A tryptophan on a β-strand marks this site on a GRAM domain-containing protein from Bacteroidota, among hydrophobic side chains, polar neighbours and two aspartates. The binder is a nanobody, numbered sequentially rather than by an antibody scheme. All structures and binding effects here are computed estimates that only experiments could confirm.

Target (possibly one domain of the protein): MSANIREKLEAEKIVKDEPAMWVDSASVMQNGRLILTSKHLVFMLNDAQNAAITIDLDTINAISNETVLVDSNIMSVTYLQYDNVKFSVLNYEDWEKAIEGQRIQPHI

Starting nanobody: QVQLQESGGGLVQPGGSLRLSCAASGTLEDIALLGWYRQAPGKERELVASIFVSGSTKYAESVEGRFTISRDNVKNTLYLQMNSLKPEDTAMYYCRDYAWQSWGQGTQVTVSS

Folding the sequences together gives this model.
Amino acid sequence: MSANIREKLEAEKIVKDEPAMWVDSASVMQNGRLILTSKHLVFMLNDAQNAAITIDLDTINAISNETVLVDSNIMSVTYLQYDNVKFSVLNYEDWEKAIEGQRIQPHI
Amino acid sequence: QVQLQESGGGLVQPGGSLRLSCAASGTLEDIALLGWYRQAPGKERELVASIFVSGSTKYAESVEGRFTISRDNVKNTLYLQMNSLKPEDTAMYYCRDYAWQSWGQGTQVTVSS
């Protein structure tokens, strides 16, 4: 299972692959890796063999930095019109630029 | 690709209860984030509840305190216990594995007096 997801991601050309945390709730974050390819944004838990969350880049509606928490780089991703997930990342601006560079959308 | 099959819907009176089930074709323990969504006719799909592999849960404000999401790794099944049902809860209910952007066929819940 993890070999299959790794092969898929590598075939798509990995653009960015960094430690990150999925923000489950205000008091709970799950450690993992956030991986960007030409087609997908994927979150994998550190010990898991499968993707936990997969987002098709062409379904993303909005990306924003959640500014409520001091010193947080919480990237909020809205996709499929209704879905929202949040990731704690090292640098929000770097992630925003990387994702926007892959989406090939002239407007938001 | 994990296939999901919803069941347990039906017709119930206001104030009643139902338990929805979602059977997975793969091993449920391998699925990190699962959720229940619903869609009423003419409305957008909305998140009802989600559960992480750690047991951590999240609920839509409209159902908090009335609905309980749970997973049973022995039976390989995701559940949604729905109590104190209201007409506003009438919708098609779907379970979802967040690792993929695919949906089951859904199960209809109708709350009517």
């Amino acid at each position: 299972m993890s070999a299959n997801i790794r092969e898929k991601l590598e075939a798509e050309k990995i653009v960015k692959d960094e430690p990150a945390m999925w923000v489950d709730s205000a008091s709970v974050m799950q450690n993992g890796r956030l991986i960007l390819t030409s087609k997908h944004l994927v979150f994998m838990l550190n010990d898991a063999q499968n993707a936990a969350i997969t987002i098709d880049l062409d379904t993303i509606n909005a990306i924003s930095n959640e500014t409520v928490l001091v010193d947080s780089n919480i990237m909020s991703v809205t996709y499929l019109q209704y879905d929202n997930v949040k990731f704690s990342v090292l640098n929000y601006e770097d992630w925003e630029k990387a994702i926007e560079g892959q989406r090939i959308q002239p407007h938001i | 690709q994990v296939q999901l099959q919803e069941s347990g819907g039906g017709l119930v009176q206001p104030g009643g209860s139902l338990r929805l089930s979602c059977a997975a074709s793969g091993t449920l323990e391998d699925i990190a984030l699962l959720g229940w969504y619903r869609q009423a006719p003419g409305k957008e799909r909305e998140l009802v509840a989600s559960i992480f592999v750690s047991g951590s849960t999240k609920y839509a404000e409209s159902v908090e305190g009335r609905f309980t999401i749970s997973r049973d790794n022995v039976k390989n099944t995701l559940y949604l216990q729905m109590n104190s049902l209201k007409p506003e809860d009438t919708a098609m209910y779907y379970c979802r594995d967040y690792a993929w952007q695919s949906w089951g066929q859904g199960t209809q819940v109708t709350v009517s007096s």

At the start, the binder's CDR2 loop covers target W22, while CDR1 and CDR3 meet the target's A51 to T54 stretch. Binder Y37, R45 and R96 engage target Y82 and D83. Every mutation is in the binder, and each candidate is compared with the baseline, the best design so far.

## Candidate 1: D30N and A32V

Q: In CDR1, D30 grazes target N50 and A32 rests on target A52. What do D30N and A32V do together?

A: They are predicted to weaken binding greatly, and no reliable pose emerges. Branched valine may fit poorly, or the lost charge may matter; the pair cannot separate these explanations.

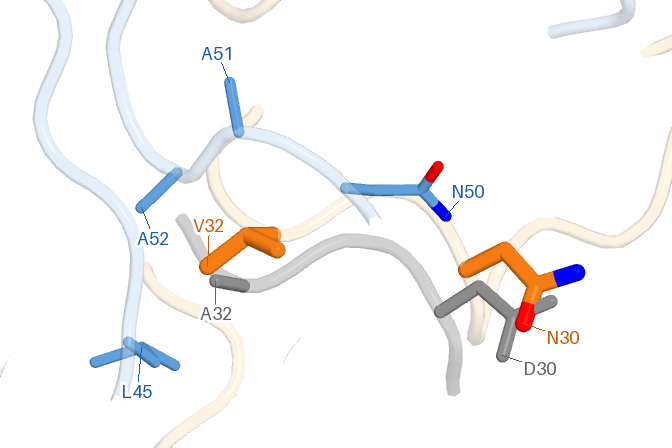
D30N and A32V near target N50 and A52, with old side chains gray, new ones orange and target residues blue. These views use one predicted model apiece and draw its polar contacts as dashes; the text follows the consensus of the predictions, so the two can differ.

## Candidate 2: K58N

Q: K58 in CDR2 only brushes target D24. How does K58N fare?

A: Predicted affinity is lower, and the pose is uncertain. Lysine's positive charge may help near the aspartate even without close contact.

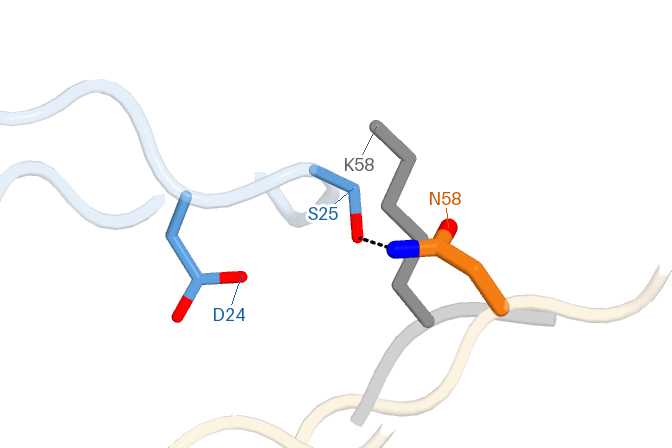
K58N beside target D24 and S25.

## Candidate 3: L33Q and K58Y

Q: L33 in CDR1 lies against target W22 and I53, while K58 skims target D24. What follows from L33Q with K58Y?

A: This candidate is expected to be a weaker binder, with no dependable pose. It makes a hydrophobic contact polar and removes a charge, and either could be costly.

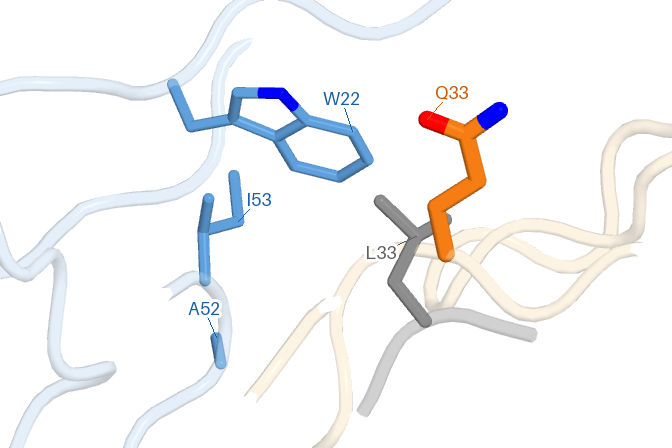
L33Q with target W22, A52 and I53.

## Candidate 4: A32P and A99G

Q: A32 touches target A52. In CDR3, A99 touches target A51 and hydrogen-bonds through its backbone to target T54. What about A32P with A99G?

A: Predicted binding is improved, and both mutations enter the baseline. P32 nestles against target L45, A51 and A52. G99 keeps the T54 bond and adds a backbone-to-backbone bond with A52. Binder Y37 also gains contact with target Y82, and binder Q101 with T54. Proline may fill the surface while glycine lets the backbones approach, though neither can take sole credit.

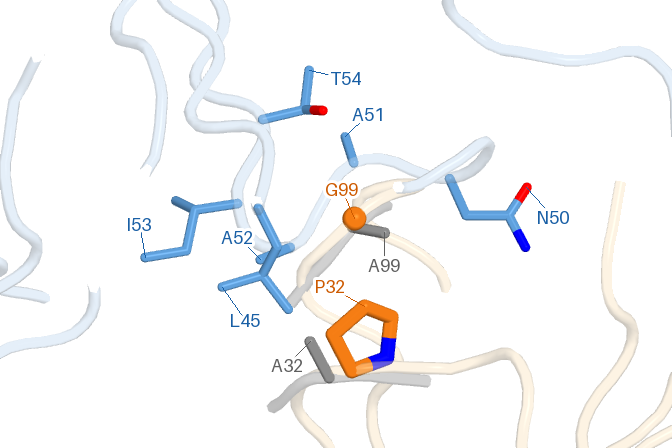
A32P and A99G against target L45 and N50 to T54.

## Candidate 5: K58N

Q: K58 now lightly touches target S25. What does K58N do in this setting?

A: It is predicted to weaken binding. N58 hydrogen-bonds to S25, but the pose shifts: binder P32 leaves target L45, binder L33 leaves target W22, and binder S56 loses its bond to target D24. The new bond apparently cannot repay those losses.

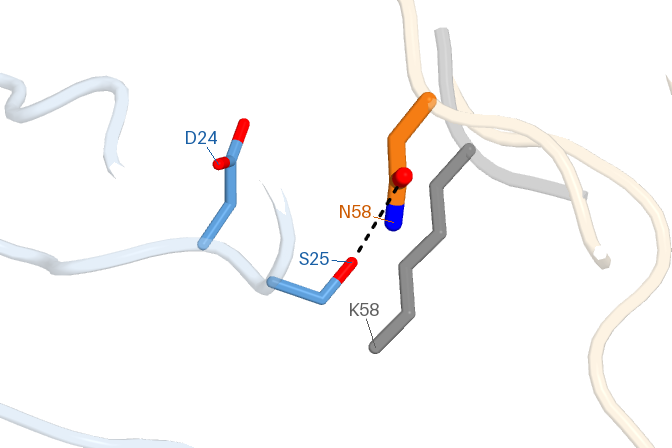
K58N next to target D24 and S25.

## Candidate 6: Q101N

Q: Q101 in CDR3 rests against target T54 and hydrogen-bonds to its backbone. What is the effect of Q101N?

A: Predicted affinity is higher, so N101 is carried forward. The shorter amide keeps the backbone bond. Binder P32 gains target N50, binder L33 trades target W22 for A52, and binder S56 switches from target D24 to Q30. The shorter reach may let the loops settle more comfortably.

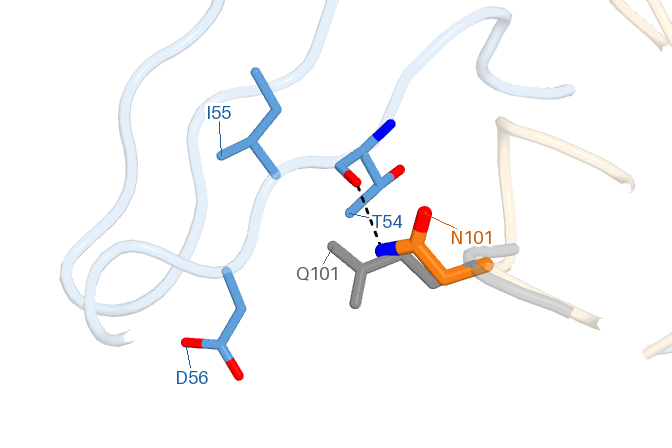
Q101N alongside target T54, I55 and D56.

## Candidate 7: L33F and G99R

Q: L33 contacts target A52 and I53, and G99's backbone bonds to target A52 and T54. How do L33F and G99R fare?

A: Predicted binding is sharply reduced, with no credible pose. Both add bulk against the same strand, so crowding by either is plausible.

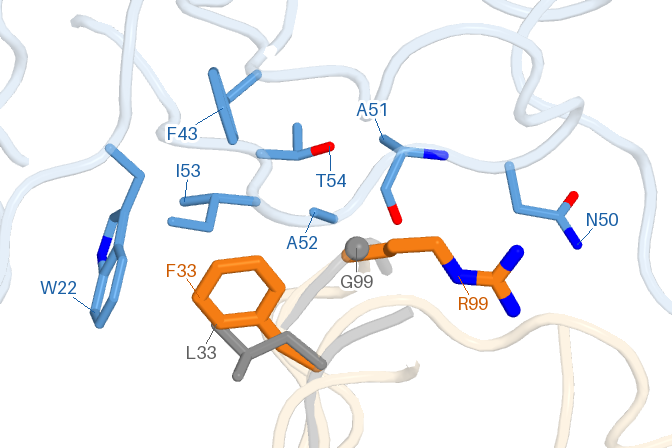
L33F and G99R overlaid on the baseline pose, near target W22, F43 and N50 to T54.

## Candidate 8: K58L and Y98D

Q: K58 lies against target D24. Y98 in CDR3 covers target I53 and pairs backbones with target T54. What happens with K58L and Y98D?

A: The pair is predicted to be strongly deleterious, and the pose is unresolved. Aspartate is a poor partner for isoleucine, and leucine cannot complement D24's charge; both may contribute.

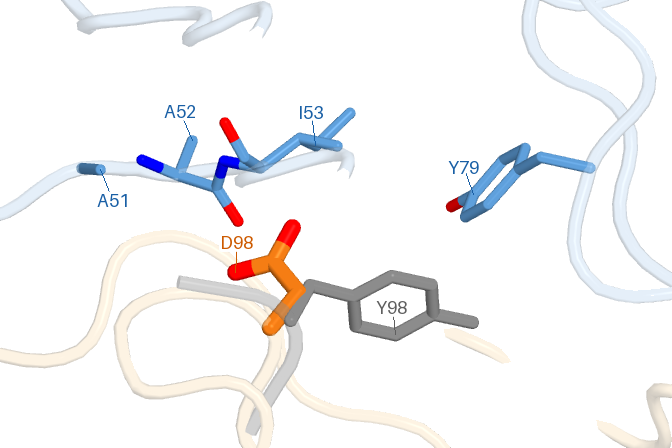
Y98D overlaid on the baseline pose, near target I53 and Y79.

## Candidate 9: F52Y

Q: F52 in CDR2 sits against target W22, Q30 and L45. What does F52Y, which adds a hydroxyl, do?

A: A much weaker binder is expected, and no trustworthy pose is found. The hydroxyl may be hard to accommodate without disturbing the ring's largely hydrophobic seat.

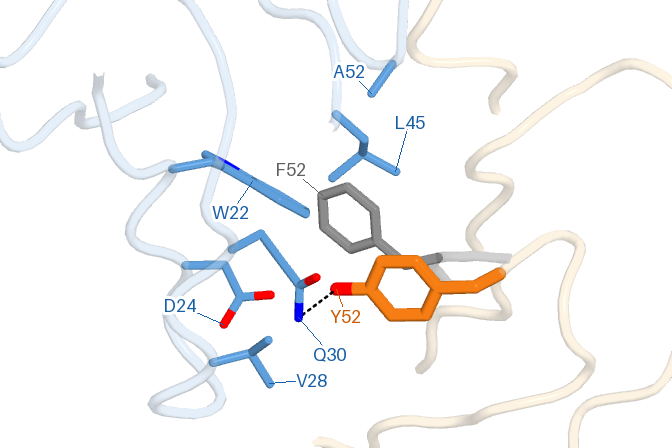
F52Y among target W22, D24, Q30 and L45.

## Candidate 10: G99N

Q: G99 meets target A52 and T54 through backbone hydrogen bonds. How does G99N compare?

A: Predicted affinity is far lower. N99 touches target A51 and adds a bond to T54, but the A52 backbone bond disappears. Binder N101 also loses its T54 bond, and binder Y37 its contact with target Y82. A side chain here probably obstructs close backbone pairing.

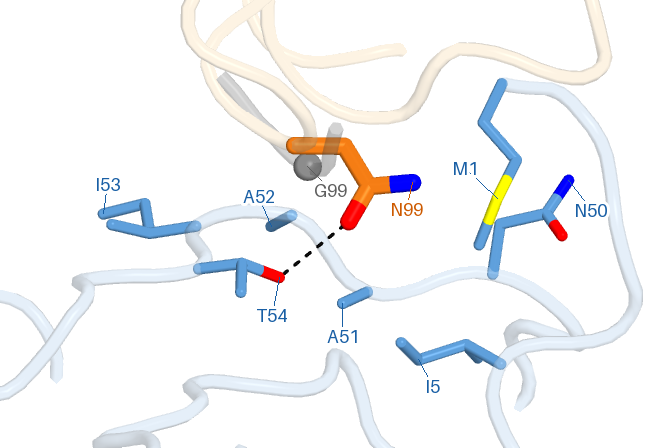
G99N beside target N50 to T54.

## Candidate 11: F52L and S54A

Q: F52 contacts target W22, Q30 and L45, while S54 in CDR2 grazes Q30. What comes of F52L with S54A?

A: Predicted binding is reduced. L52 keeps W22 and Q30 but misses L45, and A54 makes no lasting contact. Binder L33 regains W22, but binder P32, S56 and K58 lose target L45, Q30 and D24 respectively. Leucine may underfill the site, although the missing serine hydroxyl could also matter.

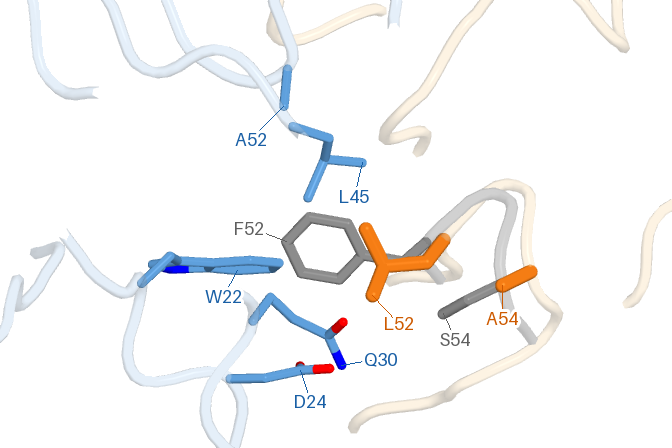
F52L and S54A near target W22, Q30 and L45.

## Candidate 12: G99Y

Q: G99 holds target A52 and T54 by its backbone alone. What is the result of G99Y?

A: Tyrosine is predicted to weaken binding severely, leaving no convincing pose. As with asparagine, there seems to be too little room beside the strand.

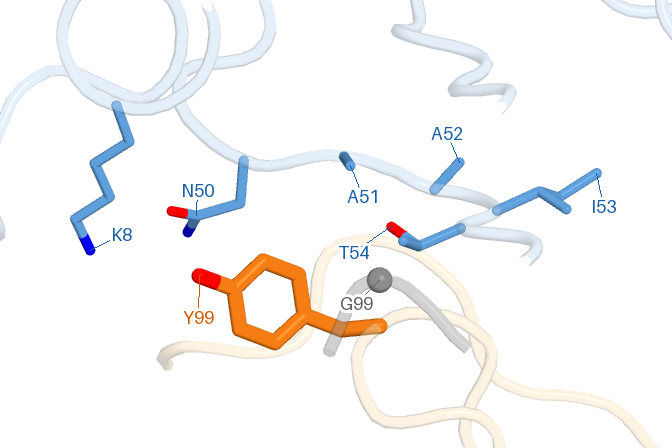
G99Y with target K8 and N50 to T54.

## Candidate 13: P32L and G99A

Q: P32 touches target L45, N50, A51 and A52, and G99 bonds to target A52 and T54. What about P32L with G99A?

A: The combination is predicted to be deleterious. L32 keeps all those contacts but N50. A99 touches A51 and keeps the T54 bond but loses the A52 bond, suggesting that even a methyl group interferes. Binder L33 swaps A52 for target W22, and binder W100 reaches target I5, while binder S56 and K58 lose their partners. Either mutation could carry the cost.

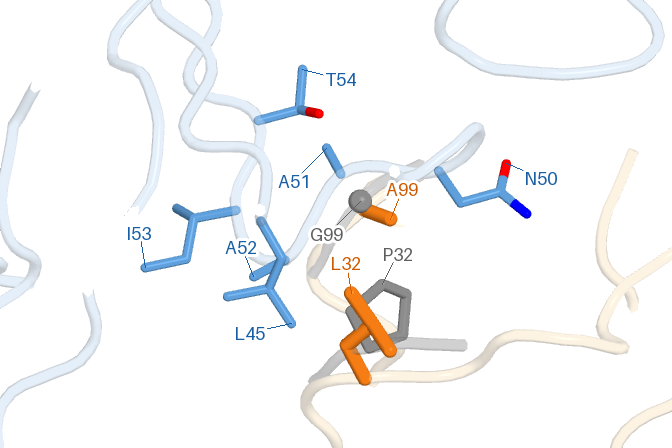
P32L and G99A against target L45 and N50 to T54.

## Candidate 14: F52Y and S56D

Q: F52 rests on target W22, Q30 and L45, and S56 in CDR2 hydrogen-bonds to Q30. How do F52Y and S56D behave together?

A: Predicted affinity falls steeply. Y52 keeps W22 and hydrogen-bonds to target D24 but gives up Q30 and L45, while D56 finds no stable partner. Binder L33 moves from target A52 and I53 to W22, and binder Y37 loses packing against target D83. The hydroxyl may draw the ring out of place, and D56 may repel D24.

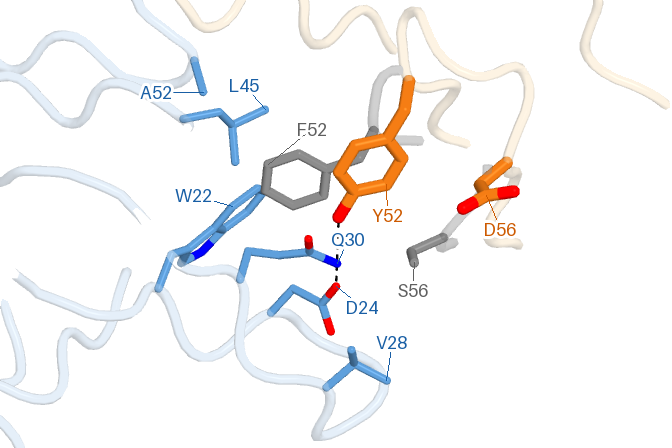
F52Y and S56D near target W22, D24, Q30 and L45.

## Candidate 15: Y98F and W100D

Q: Y98 covers target I53 and pairs backbones with target T54, while W100 in CDR3 leans on target K8. What do Y98F and W100D bring?

A: This candidate is expected to be a stronger binder and becomes the baseline. F98 keeps both interactions, and D100 has no persistent target contact. The contacts do not explain the gain, and neither mutation is tested alone.

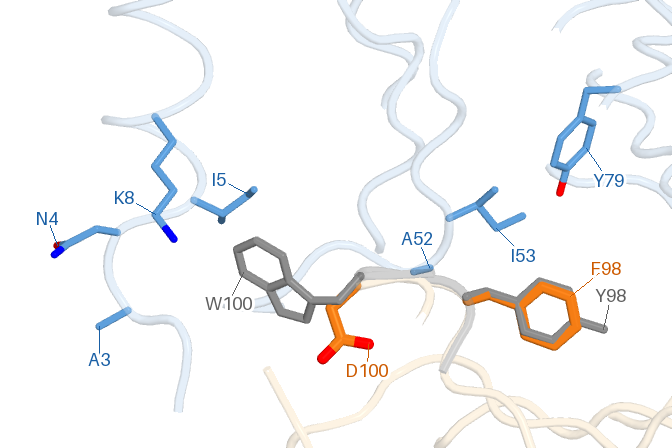
Y98F and W100D near target K8, I53 and Y79.

## Candidate 16: P32L

Q: P32 fits against target L45, N50, A51 and A52. What does P32L do by itself?

A: Predicted binding is greatly reduced, and no pose is well supported. Proline's compact, rigid ring probably suits this spot better. Why leucine costs less in candidate 13, with G99A on an earlier baseline, is unclear.

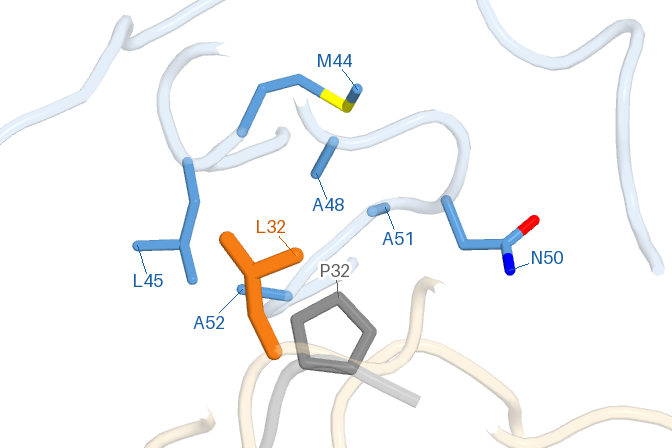
P32L overlaid on the baseline pose, near target L45 and N50 to A52.

## Candidate 17: L33N and F98Q

Q: L33 contacts target A52 and I53, while F98 covers I53 and pairs backbones with target T54. What follows from L33N with F98Q?

A: They are predicted to weaken binding substantially. N33 touches A52 and bonds to its backbone, and Q98 keeps the T54 pairing, but neither covers I53. The pose shifts: binder S54 and S56 lose target Q30, S56 bonds to target D24, and binder K58 leaves D24 for the backbone of target N84. The new hydrogen bonds seem a poor exchange for hydrophobic cover.

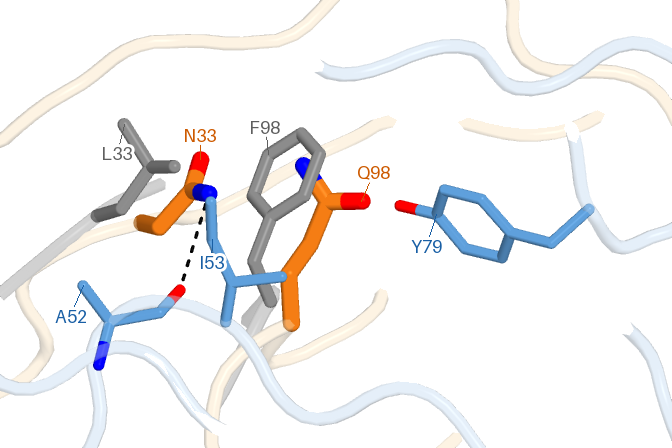
L33N and F98Q beside target A52, I53 and Y79.

## What this target wants

The best design is candidate 15, which carries A32P, Y98F, A99G, W100D and Q101N. Its predicted affinity is far higher than the start's, and its interface is modelled with confidence.

Final nanobody: QVQLQESGGGLVQPGGSLRLSCAASGTLEDIPLLGWYRQAPGKERELVASIFVSGSTKYAESVEGRFTISRDNVKNTLYLQMNSLKPEDTAMYYCRDFGDNSWGQGTQVTVSS

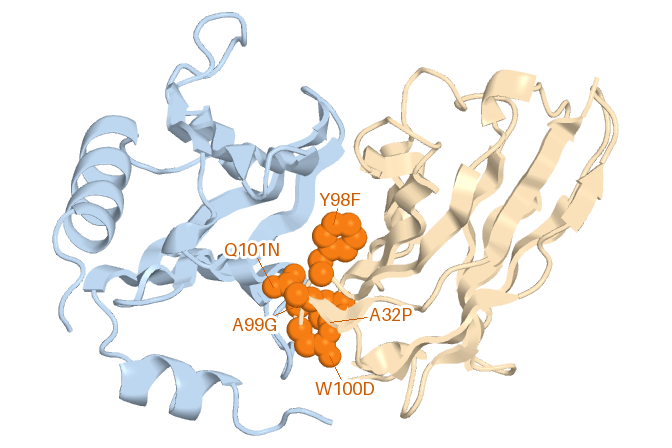
The final complex, with the target pale blue, the binder pale orange and side chains changed from the start as orange spheres.

Along the target's A52 to T54 strand, the predictions favor close backbone pairing, with glycine at binder position 99 and a short amide at 101. They favor hydrophobic cover for target I53 from binder L33 and an aromatic ring at 98, and proline at 32 against target L45 and N50 to A52. Binder position 100 needs no steady contact.

Around target W22, Q30 and L45, they favor phenylalanine at binder position 52, with binder S54 and S56 hydrogen-bonding to Q30 and binder K58 forming a salt bridge with target D24. Binder Y37, R45 and R96 hold target Y82 and D83, including a salt bridge from R96 to D83, though no candidate tests these positions.

The predictions argue against side chains at binder position 99, tyrosine at 52, leucine at 32, removing the lysine at 58, and trading the hydrophobic contacts of 33 and 98 for polar ones.